# A nanobody at the helical face of an FCD domain-containing protein

The target, an FCD domain-containing protein from Hyphomicrobiales (possibly a single domain of it): MQLRHLREAERHVAEGERHIADQEERIAVMDRAGHETQLALELLATYQTALASHIAHRDLIIYEISRRS

The starting binder, a 118-residue nanobody: EVQLQESGGGLVQAGGSLRLSCAASGSIFNFLLLGWYRQAPGKQREVVAVITGGGKLLYVDSVKGRFTISRDNAKNTVYLQMNSLKPEDTAVYYCNVERMDFPFSSEWGKGTLVTVSS

The two are predicted to dock like this:
């Protein structure tokens, strides 16, 4: 059970990381085109906060596994 | 999966107003970001106005004071009130919801065209 939860948590972290990378690329394209990027940067910050929650969840699962072994 | 459908676009003269609606096929109250993007011909899609999951309203500077985003949770609908429209607001407007509900997801409507004539 806990190893299955760990694998799912790791997948969710990876998906969040990919989403952030996509947003960073979109911001870079906007910046090169001379568009304002301030709102897009606020969205990036929102994504980073959400990813931090997924990372904390994964780390708790890792801690619980190590405590039982 | 939530399906999104925009309506309310059309042709309007500069200085005019339009109200866009985005109806969702299911609940949209549990979201990371909910709002409106637009894509003008030959340009990249850009964020216009969003509501965060915490209720903060964010607008791109070019629409501040002219556009207002709102929602009606009972109708699963988000709105964009567009006042004092300018020709540079001409674009296809898209509704979007993003969630962090395992897995991360992003849903888009098909878009509604807004044309502002000078």
């Amino acid at each position: 059970m806990q190893l299955r939860h760990l694998r799912e948590a790791e997948r969710h972290v990876a998906e969040g990381e990919r989403h952030i990378a996509d947003q960073e690329e979109r911001i870079a394209v906007m910046d090169r085109a001379g568009h304002e990027t301030q709102l897009a940067l606020e969205l990036l910050a929102t994504y980073q906060t959400a990813l931090a929650s997924h990372i904390a969840h994964r780390d708790l699962i890792i801690y619980e596994i190590s405590r039982r072994s | 999966e939530v399906q999104l459908q925009e309506s309310g676009g059309g042709l309007v003269q500069a200085g005019g107003s339009l109200r866009l609606s985005c109806a969702a096929s299911g609940s949209i109250f549990n979201f990371l970001l909910l709002g409106w993007y637009r894509q003008a011909p030959g340009k990249q899609r850009e964020v216009v106005a969003v509501i965060t999951g915490g209720g903060k309203l964010l607008y791109v500077d070019s629409v501040k004071g002219r556009f207002t985003i709102s929602r009606d949770n009972a109708k699963n609908t988000v709105y964009l009130q567009m006042n004092s429209l300018k020709p540079e607001d001409t674009a296809v407007y898209y509704c979007n919801v993003e969630r962090m509900d395992f897995p991360f997801s992003s849903e888009w409507g098909k878009g509604t065209l807004v044309t502002v004539s000078s």

Numbering runs sequentially along each chain and follows no antibody scheme. All structures and outcomes were computed rather than measured, so every binding effect is a prediction.

The site was mostly helical. Target Leu39, Glu42 and Leu43 faced the binder's CDR2 loop and nearby framework, while target Thr46, Tyr47 and Ala50 lay under CDR1. CDR3 shared Tyr47 and Ala50 and also reached target His12, His19 and His54. Each mutant was built on and compared with the best design so far, called the baseline.

## The loops around target Glu42 to His54

Under p.Leu34Ile + p.Leu58Asp, the predicted interface became weaker. Binder Leu34 had made no steady contact, whereas Leu58 had rested against target Leu39 and Glu42. An aspartate beside that glutamate might be repelled, but the mutant could not be placed reliably, so the cause stayed uncertain. The starting design remained the baseline.

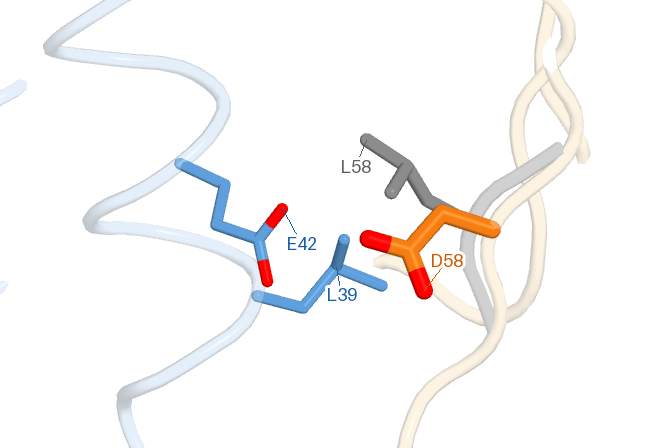
The p.Leu58Asp edit is laid onto the baseline pose by target Leu39 and Glu42, with the old side chain gray, the new one orange and target residues blue. These views use one predicted model apiece and draw its polar contacts as dashes; a bond that most other predictions lack is treated as absent in the text.

The predicted binding verdict on p.Leu32Lys + p.Phe102Leu was much worse. Binder Leu32 had covered target Thr46, Tyr47 and Ala50, and Phe102 had met target His12 and His54. Burying a lysine's charge could be costly, though no dependable pose emerged to show it. Both edits were dropped.

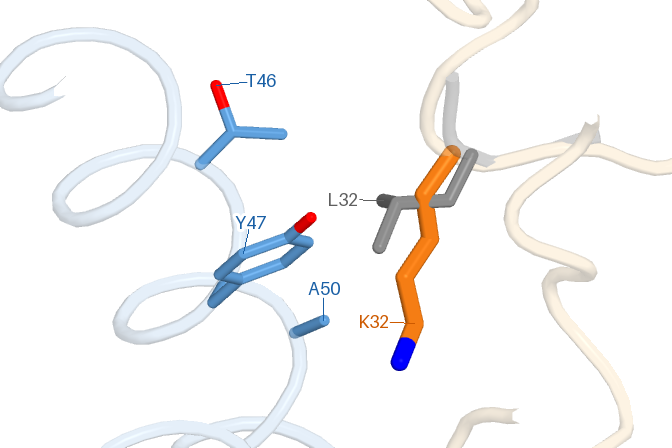
The p.Leu32Lys edit is overlaid on the baseline pose beside target Thr46, Tyr47 and Ala50.

For p.Leu33Gln + p.Tyr59Gln + p.Met100Tyr, binding was expected to fall sharply. Binder Leu33 had nestled among target Leu43, Thr46 and Tyr47, Met100 had met target Ala50 and His54, and Tyr59 had grazed target Leu39. A polar amide at 33 or a bulky ring at 100 may have fitted poorly, but the new contacts were unresolved. The baseline stood.

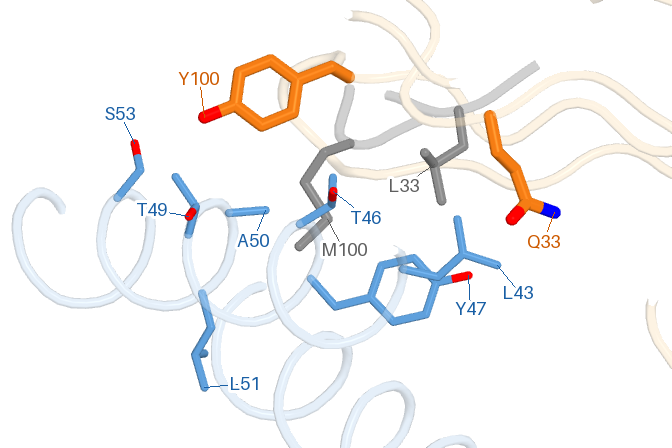
The p.Met100Tyr + p.Leu33Gln edits appear with target residues including Leu43, Tyr47 and Ala50.

The edits p.Arg99Leu + p.Met100Leu + p.Phe102Gly were predicted to make the binder less potent at binding, and were discarded. Binder Arg99 had lacked a steady partner, but Met100 and Phe102 had both leaned on target His54. Glycine removes a side chain and frees the backbone, which possibly unsettled CDR3. The mutant's position was uncertain.

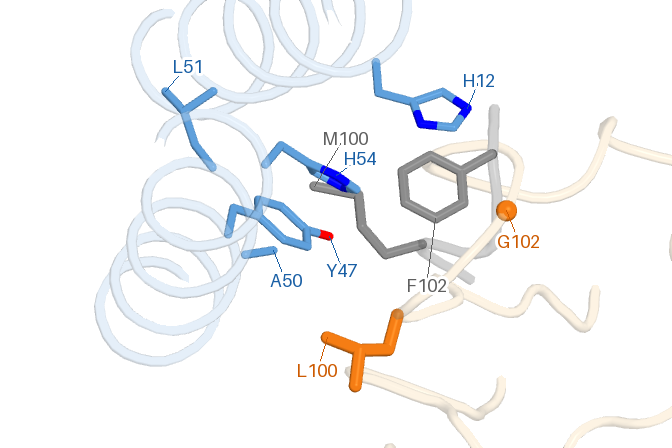
The p.Met100Leu + p.Phe102Gly edits are shown near target His12, Ala50 and His54.

Modeling suggested that p.Lys56Thr + p.Met100Asp + p.Pro103Phe loosened binding, so the baseline stayed. Threonine could not reproduce binder Lys56's salt bridge to target Glu42, and aspartate offered less packing surface than Met100 had given target Ala50 and His54. Binder Pro103 had only skimmed target Arg11, His12 and Glu15. Without a trustworthy pose, these remained possible causes only.

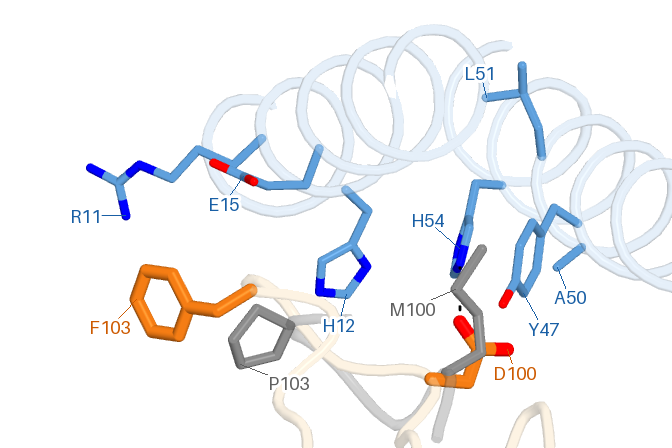
The p.Met100Asp + p.Pro103Phe edits are drawn with target His12, Glu15, Ala50 and His54.

Under p.Leu32Tyr + p.Phe104Leu, the modeled interface weakened. The first edit put a larger side chain where the binder had met target Thr46, Tyr47 and Ala50, and the second removed the ring that had touched target His19. Crowding and lost aromatic contact were both plausible, but no clear arrangement emerged. Neither edit was kept.

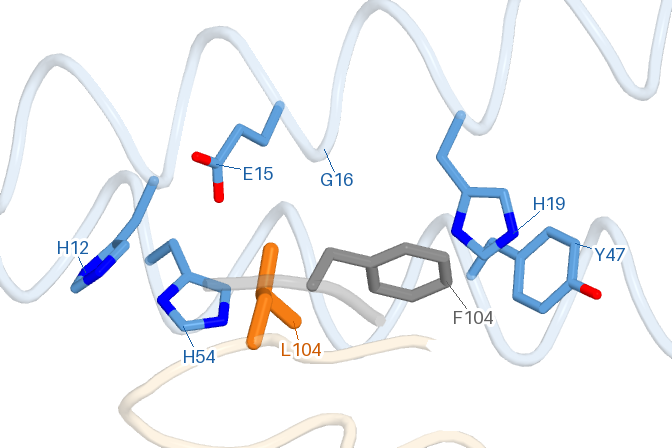
The p.Phe104Leu edit is seen among target residues including Glu15, Gly16 and His19.

For p.Leu33Met + p.Leu58Asn + p.Phe102Leu, the computed verdict was that binding worsened. All three binder positions had supplied packing, 33 around target Tyr47, 58 at target Leu39 and Glu42, and 102 at target His12 and His54. Reshaping them together may have spoiled the fit, although the new contacts could not be established. The baseline was unchanged.

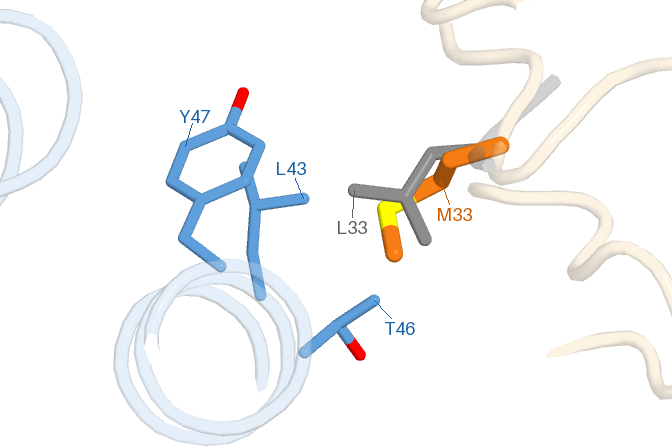
The p.Leu33Met edit appears beside target Leu43, Thr46 and Tyr47.

## CDR3 and the target's histidines

For p.Leu32Asn + p.Phe102Pro, binding was expected to hold about level. Binder Pro102 kept phenylalanine's contacts with target His12 and His54, so an aromatic ring was apparently dispensable here. Binder Asn32 lost leucine's packing, and the Lys56 salt bridge disappeared. Perhaps in compensation, framework Glu46 gained contact with target Met30 and a hydrogen bond to target His35, while binder Val47 reached target Ala40. The starting design was retained.

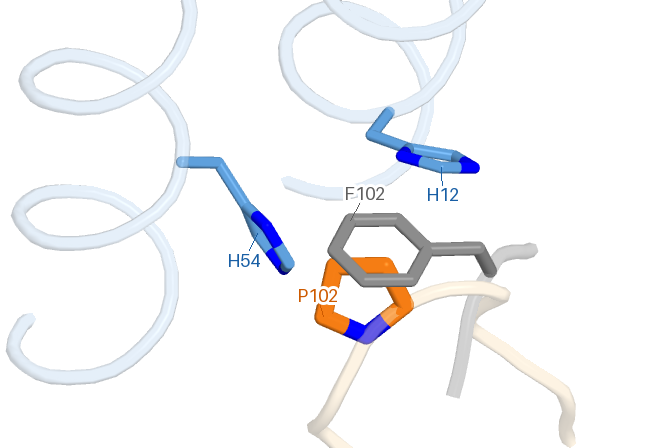
The p.Phe102Pro edit is shown with target His12 and His54.

The edits p.Thr52Leu + p.Asp101Glu + p.Pro103Ala were predicted to make the binder more potent at binding. Binder Glu101, one methylene longer than aspartate, now reached target His12, and Leu52 brushed target Leu43 and Thr46. Ala103 gave up proline's faint contacts, while neighboring Phe102 gained target Glu15, Gly16 and His19. Removing proline may have let the loop resettle, though no edit was tested alone. Despite some lost packing at target Thr46 and Ala50, this mutant became the baseline.

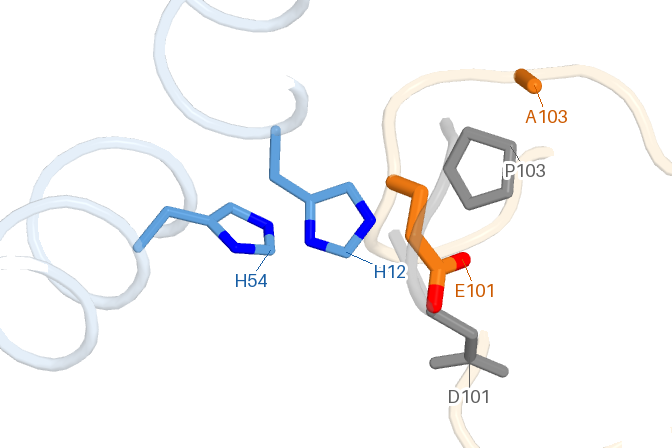
The p.Asp101Glu + p.Pro103Ala edits appear by target His12 and His54, with the old binder laid onto the new pose.

The modeled complex suggested that p.Gly54Asp + p.Arg99Phe + p.Met100Gln tightened binding. Binder Gln100 preserved the hydrogen bond from its backbone to target His54 and settled against target Ala50, as Leu32 did again. Glutamine plausibly suited this partly polar spot by combining methionine's reach with an amide tip. Binder Val50 gained target Leu43, although the Lys56 salt bridge and some Phe102 packing were lost. Binder positions 54 and 99 had no steady contacts to explain any contribution. All three edits were carried forward.

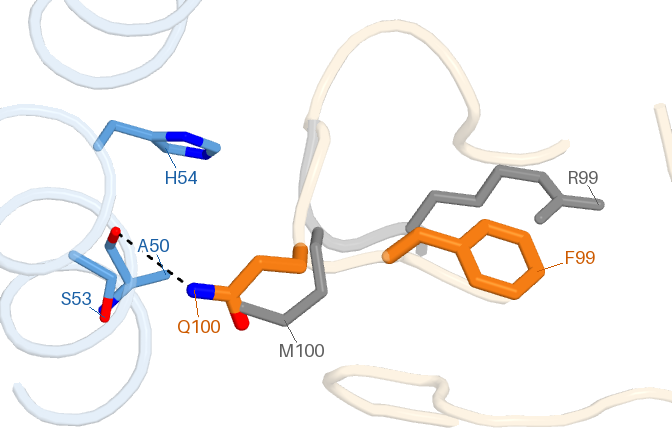
The p.Met100Gln + p.Arg99Phe edits are drawn with target Ala50, Ser53 and His54.

## CDR2 beside target Glu42

Under p.Leu34Ile + p.Leu58Asp, now applied to this baseline, the predicted interface became stronger, and both edits were kept. Binder Ile34 had no steady partner, and Asp58 retained contact with target Leu39 and Glu42 despite the like charges. The new contacts lay elsewhere: binder Gln44 hydrogen-bonded to the backbone of target Arg26, and binder Val47 and Val50 reached target Ala40 and Leu39, respectively. The edited residues' own contacts did not explain the gain. Since this same pair had hurt the starting design, its effect depended on the surrounding sequence.

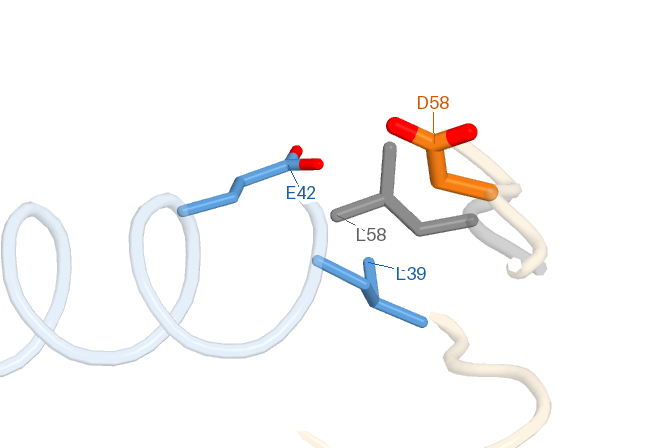
The p.Leu58Asp edit is seen beside target Leu39 and Glu42.

The predicted verdict on p.Leu52Phe + p.Asp58Asn was improved binding. Where binder Leu52 had only grazed the helix, the broader Phe52 lay against target Glu42 and Leu43. Binder Asn58 kept target Leu39 and exchanged a like-charge encounter with Glu42 for a hydrogen bond, which a neutral amide can donate to a carboxylate. Either change could have helped, and both entered the baseline.

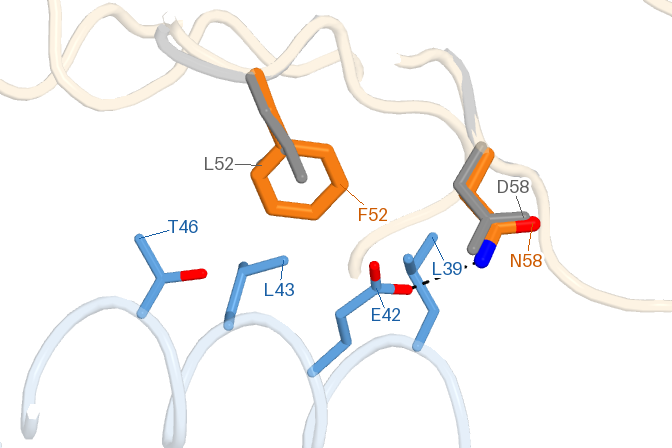
The p.Asp58Asn + p.Leu52Phe edits appear with target Leu39, Glu42, Leu43 and Thr46.

For p.Phe52Ile + p.Ala103Pro, binding was expected to fall steeply. Binder Ile52, smaller and branched near the backbone, lost the ring's contacts, and Pro103 made no lasting ones. Binder Phe102 and Phe104 gained some packing, but hydrogen bonds vanished from binder Gln44, Gln100 and Glu101 to target Arg26, Ala50 and His12, respectively. Such scattered losses suggested a shift across the interface. The edits were dropped.

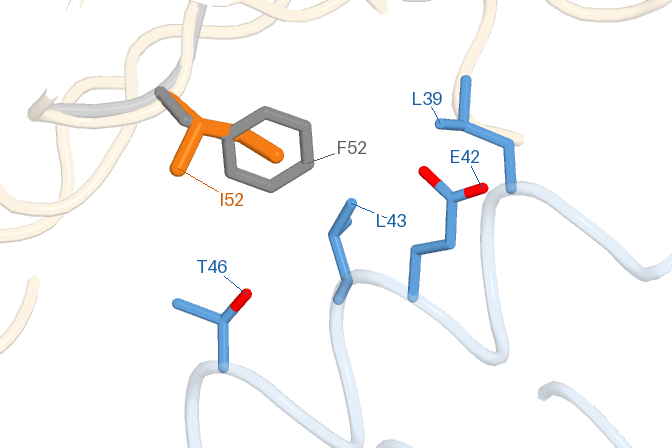
The p.Phe52Ile edit is shown near target Leu39, Glu42, Leu43 and Thr46.

## The CDR3 tip near target Gly16 and His19

The edits p.Phe102Tyr + p.Ala103Tyr were predicted to leave the binder less potent at binding. Binder Tyr102 kept target Gly16 and His19 but traded Tyr47 and Ala50 for His54. Binder Tyr103 met target His12, while Glu101 lost its packing there and Gln100 lost its hydrogen bond to the target's Ala50 backbone. The added bulk may have displaced useful neighbors. The baseline stood.

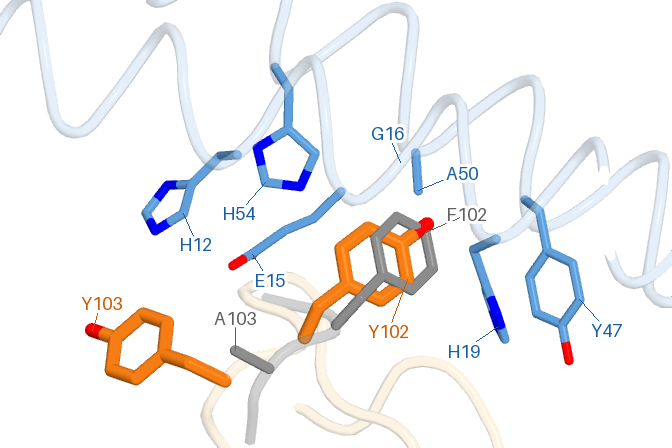
The p.Phe102Tyr + p.Ala103Tyr edits are drawn with target residues including His12, Gly16, His19 and His54.

## The loop bases at target Leu39 and Tyr47

Modeling suggested that p.Val50Leu + p.Tyr59His + p.Glu98Ala greatly loosened binding. Alanine could not supply binder Glu98's hydrogen bonds to target His19 and Tyr47, and leucine may have overfilled Val50's place against target Leu39 and Leu43. Binder Tyr59 had made only glancing contact. The mutant had no reliable placement to test these ideas, and was set aside.

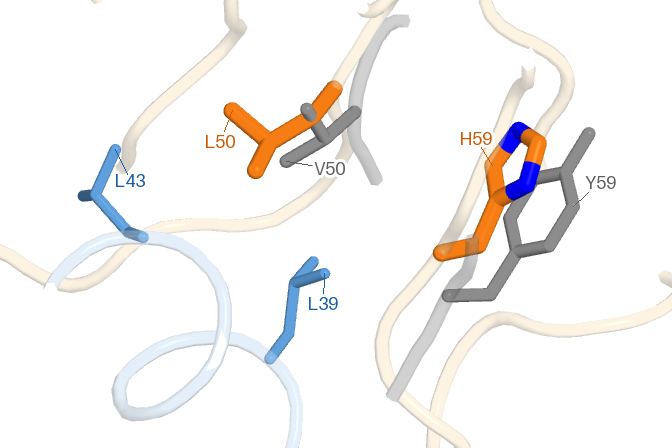
The p.Val50Leu + p.Tyr59His edits appear beside target Leu39 and Leu43.

Under p.Val50Ala + p.Asn58Tyr + p.Tyr59Ala, the predicted interface became far weaker. All three binder positions had bordered target Leu39. Alanine at 50 offered less hydrophobic surface, tyrosine at 58 probably could not copy asparagine's hydrogen bond to target Glu42, and losing Tyr59 might have disturbed the binder's own fold. The new geometry stayed unresolved, and no edit was kept.

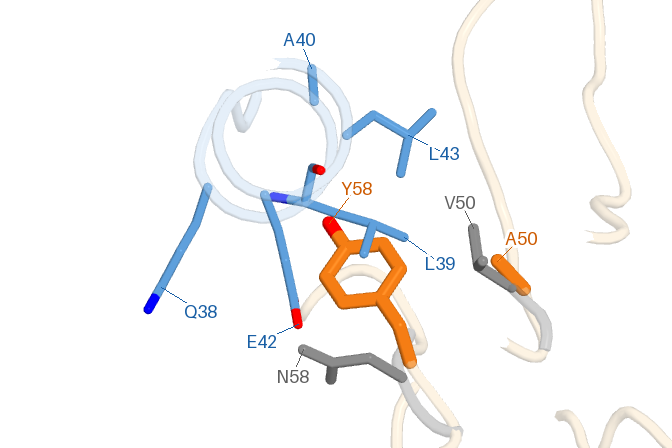
The p.Asn58Tyr + p.Val50Ala edits are laid onto the baseline pose near target Leu39, Glu42 and Leu43.

## The whole interface

The best design overall was the baseline established by p.Leu52Phe + p.Asp58Asn: EVQLQESGGGLVQAGGSLRLSCAASGSIFNFLLIGWYRQAPGKQREVVAVIFGDGKLNYVDSVKGRFTISRDNAKNTVYLQMNSLKPEDTAVYYCNVEFQEFAFSSEWGKGTLVTVSS

Relative to the start, it carried p.Leu34Ile + p.Thr52Phe + p.Gly54Asp + p.Leu58Asn + p.Arg99Phe + p.Met100Gln + p.Asp101Glu + p.Pro103Ala. Its predicted binding was far better, and its interface was modeled with confidence.

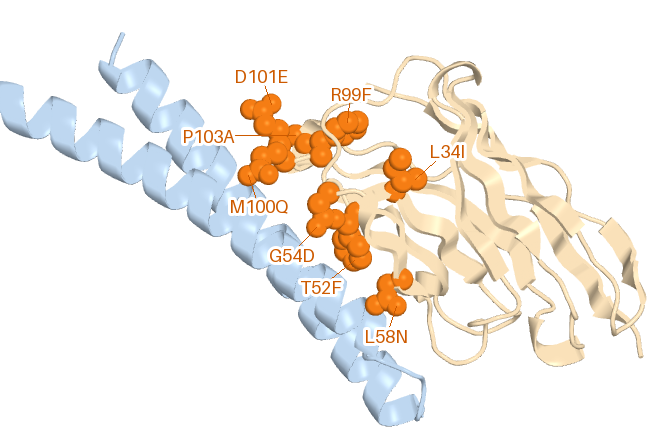
The final complex shows the target in pale blue and the binder in pale orange, with side chains that differ from the start as orange spheres.

The predictions favored hydrophobic cover along target Leu39, Leu43, Tyr47 and Ala50, supplied by binder Leu32, Leu33, Val47, Val50 and the broad ring of Phe52. Beside target Glu42 they favored a neutral hydrogen-bond donor, binder Asn58, while the Lys56 salt bridge was expendable. In CDR3, the preferred combination had Glu98 bonding to target His19 and Tyr47, Gln100 to target Ala50 and His54, and Glu101 to target His12, with Phe102 against target Gly16, His19 and Tyr47 and a small alanine at 103. Framework Gln44, Glu46 and Ser62 added hydrogen bonds at target Arg26, His35 and Glu36.

The predictions disfavored mutants that put lysine or tyrosine at binder position 32, replaced Leu33 or Glu98, resized Val50, shrank Phe52, or added large rings at 58, 100 or 103. Because edits always came in groups, and one pair reversed its effect between baselines, these preferences applied to combinations more securely than to any single residue.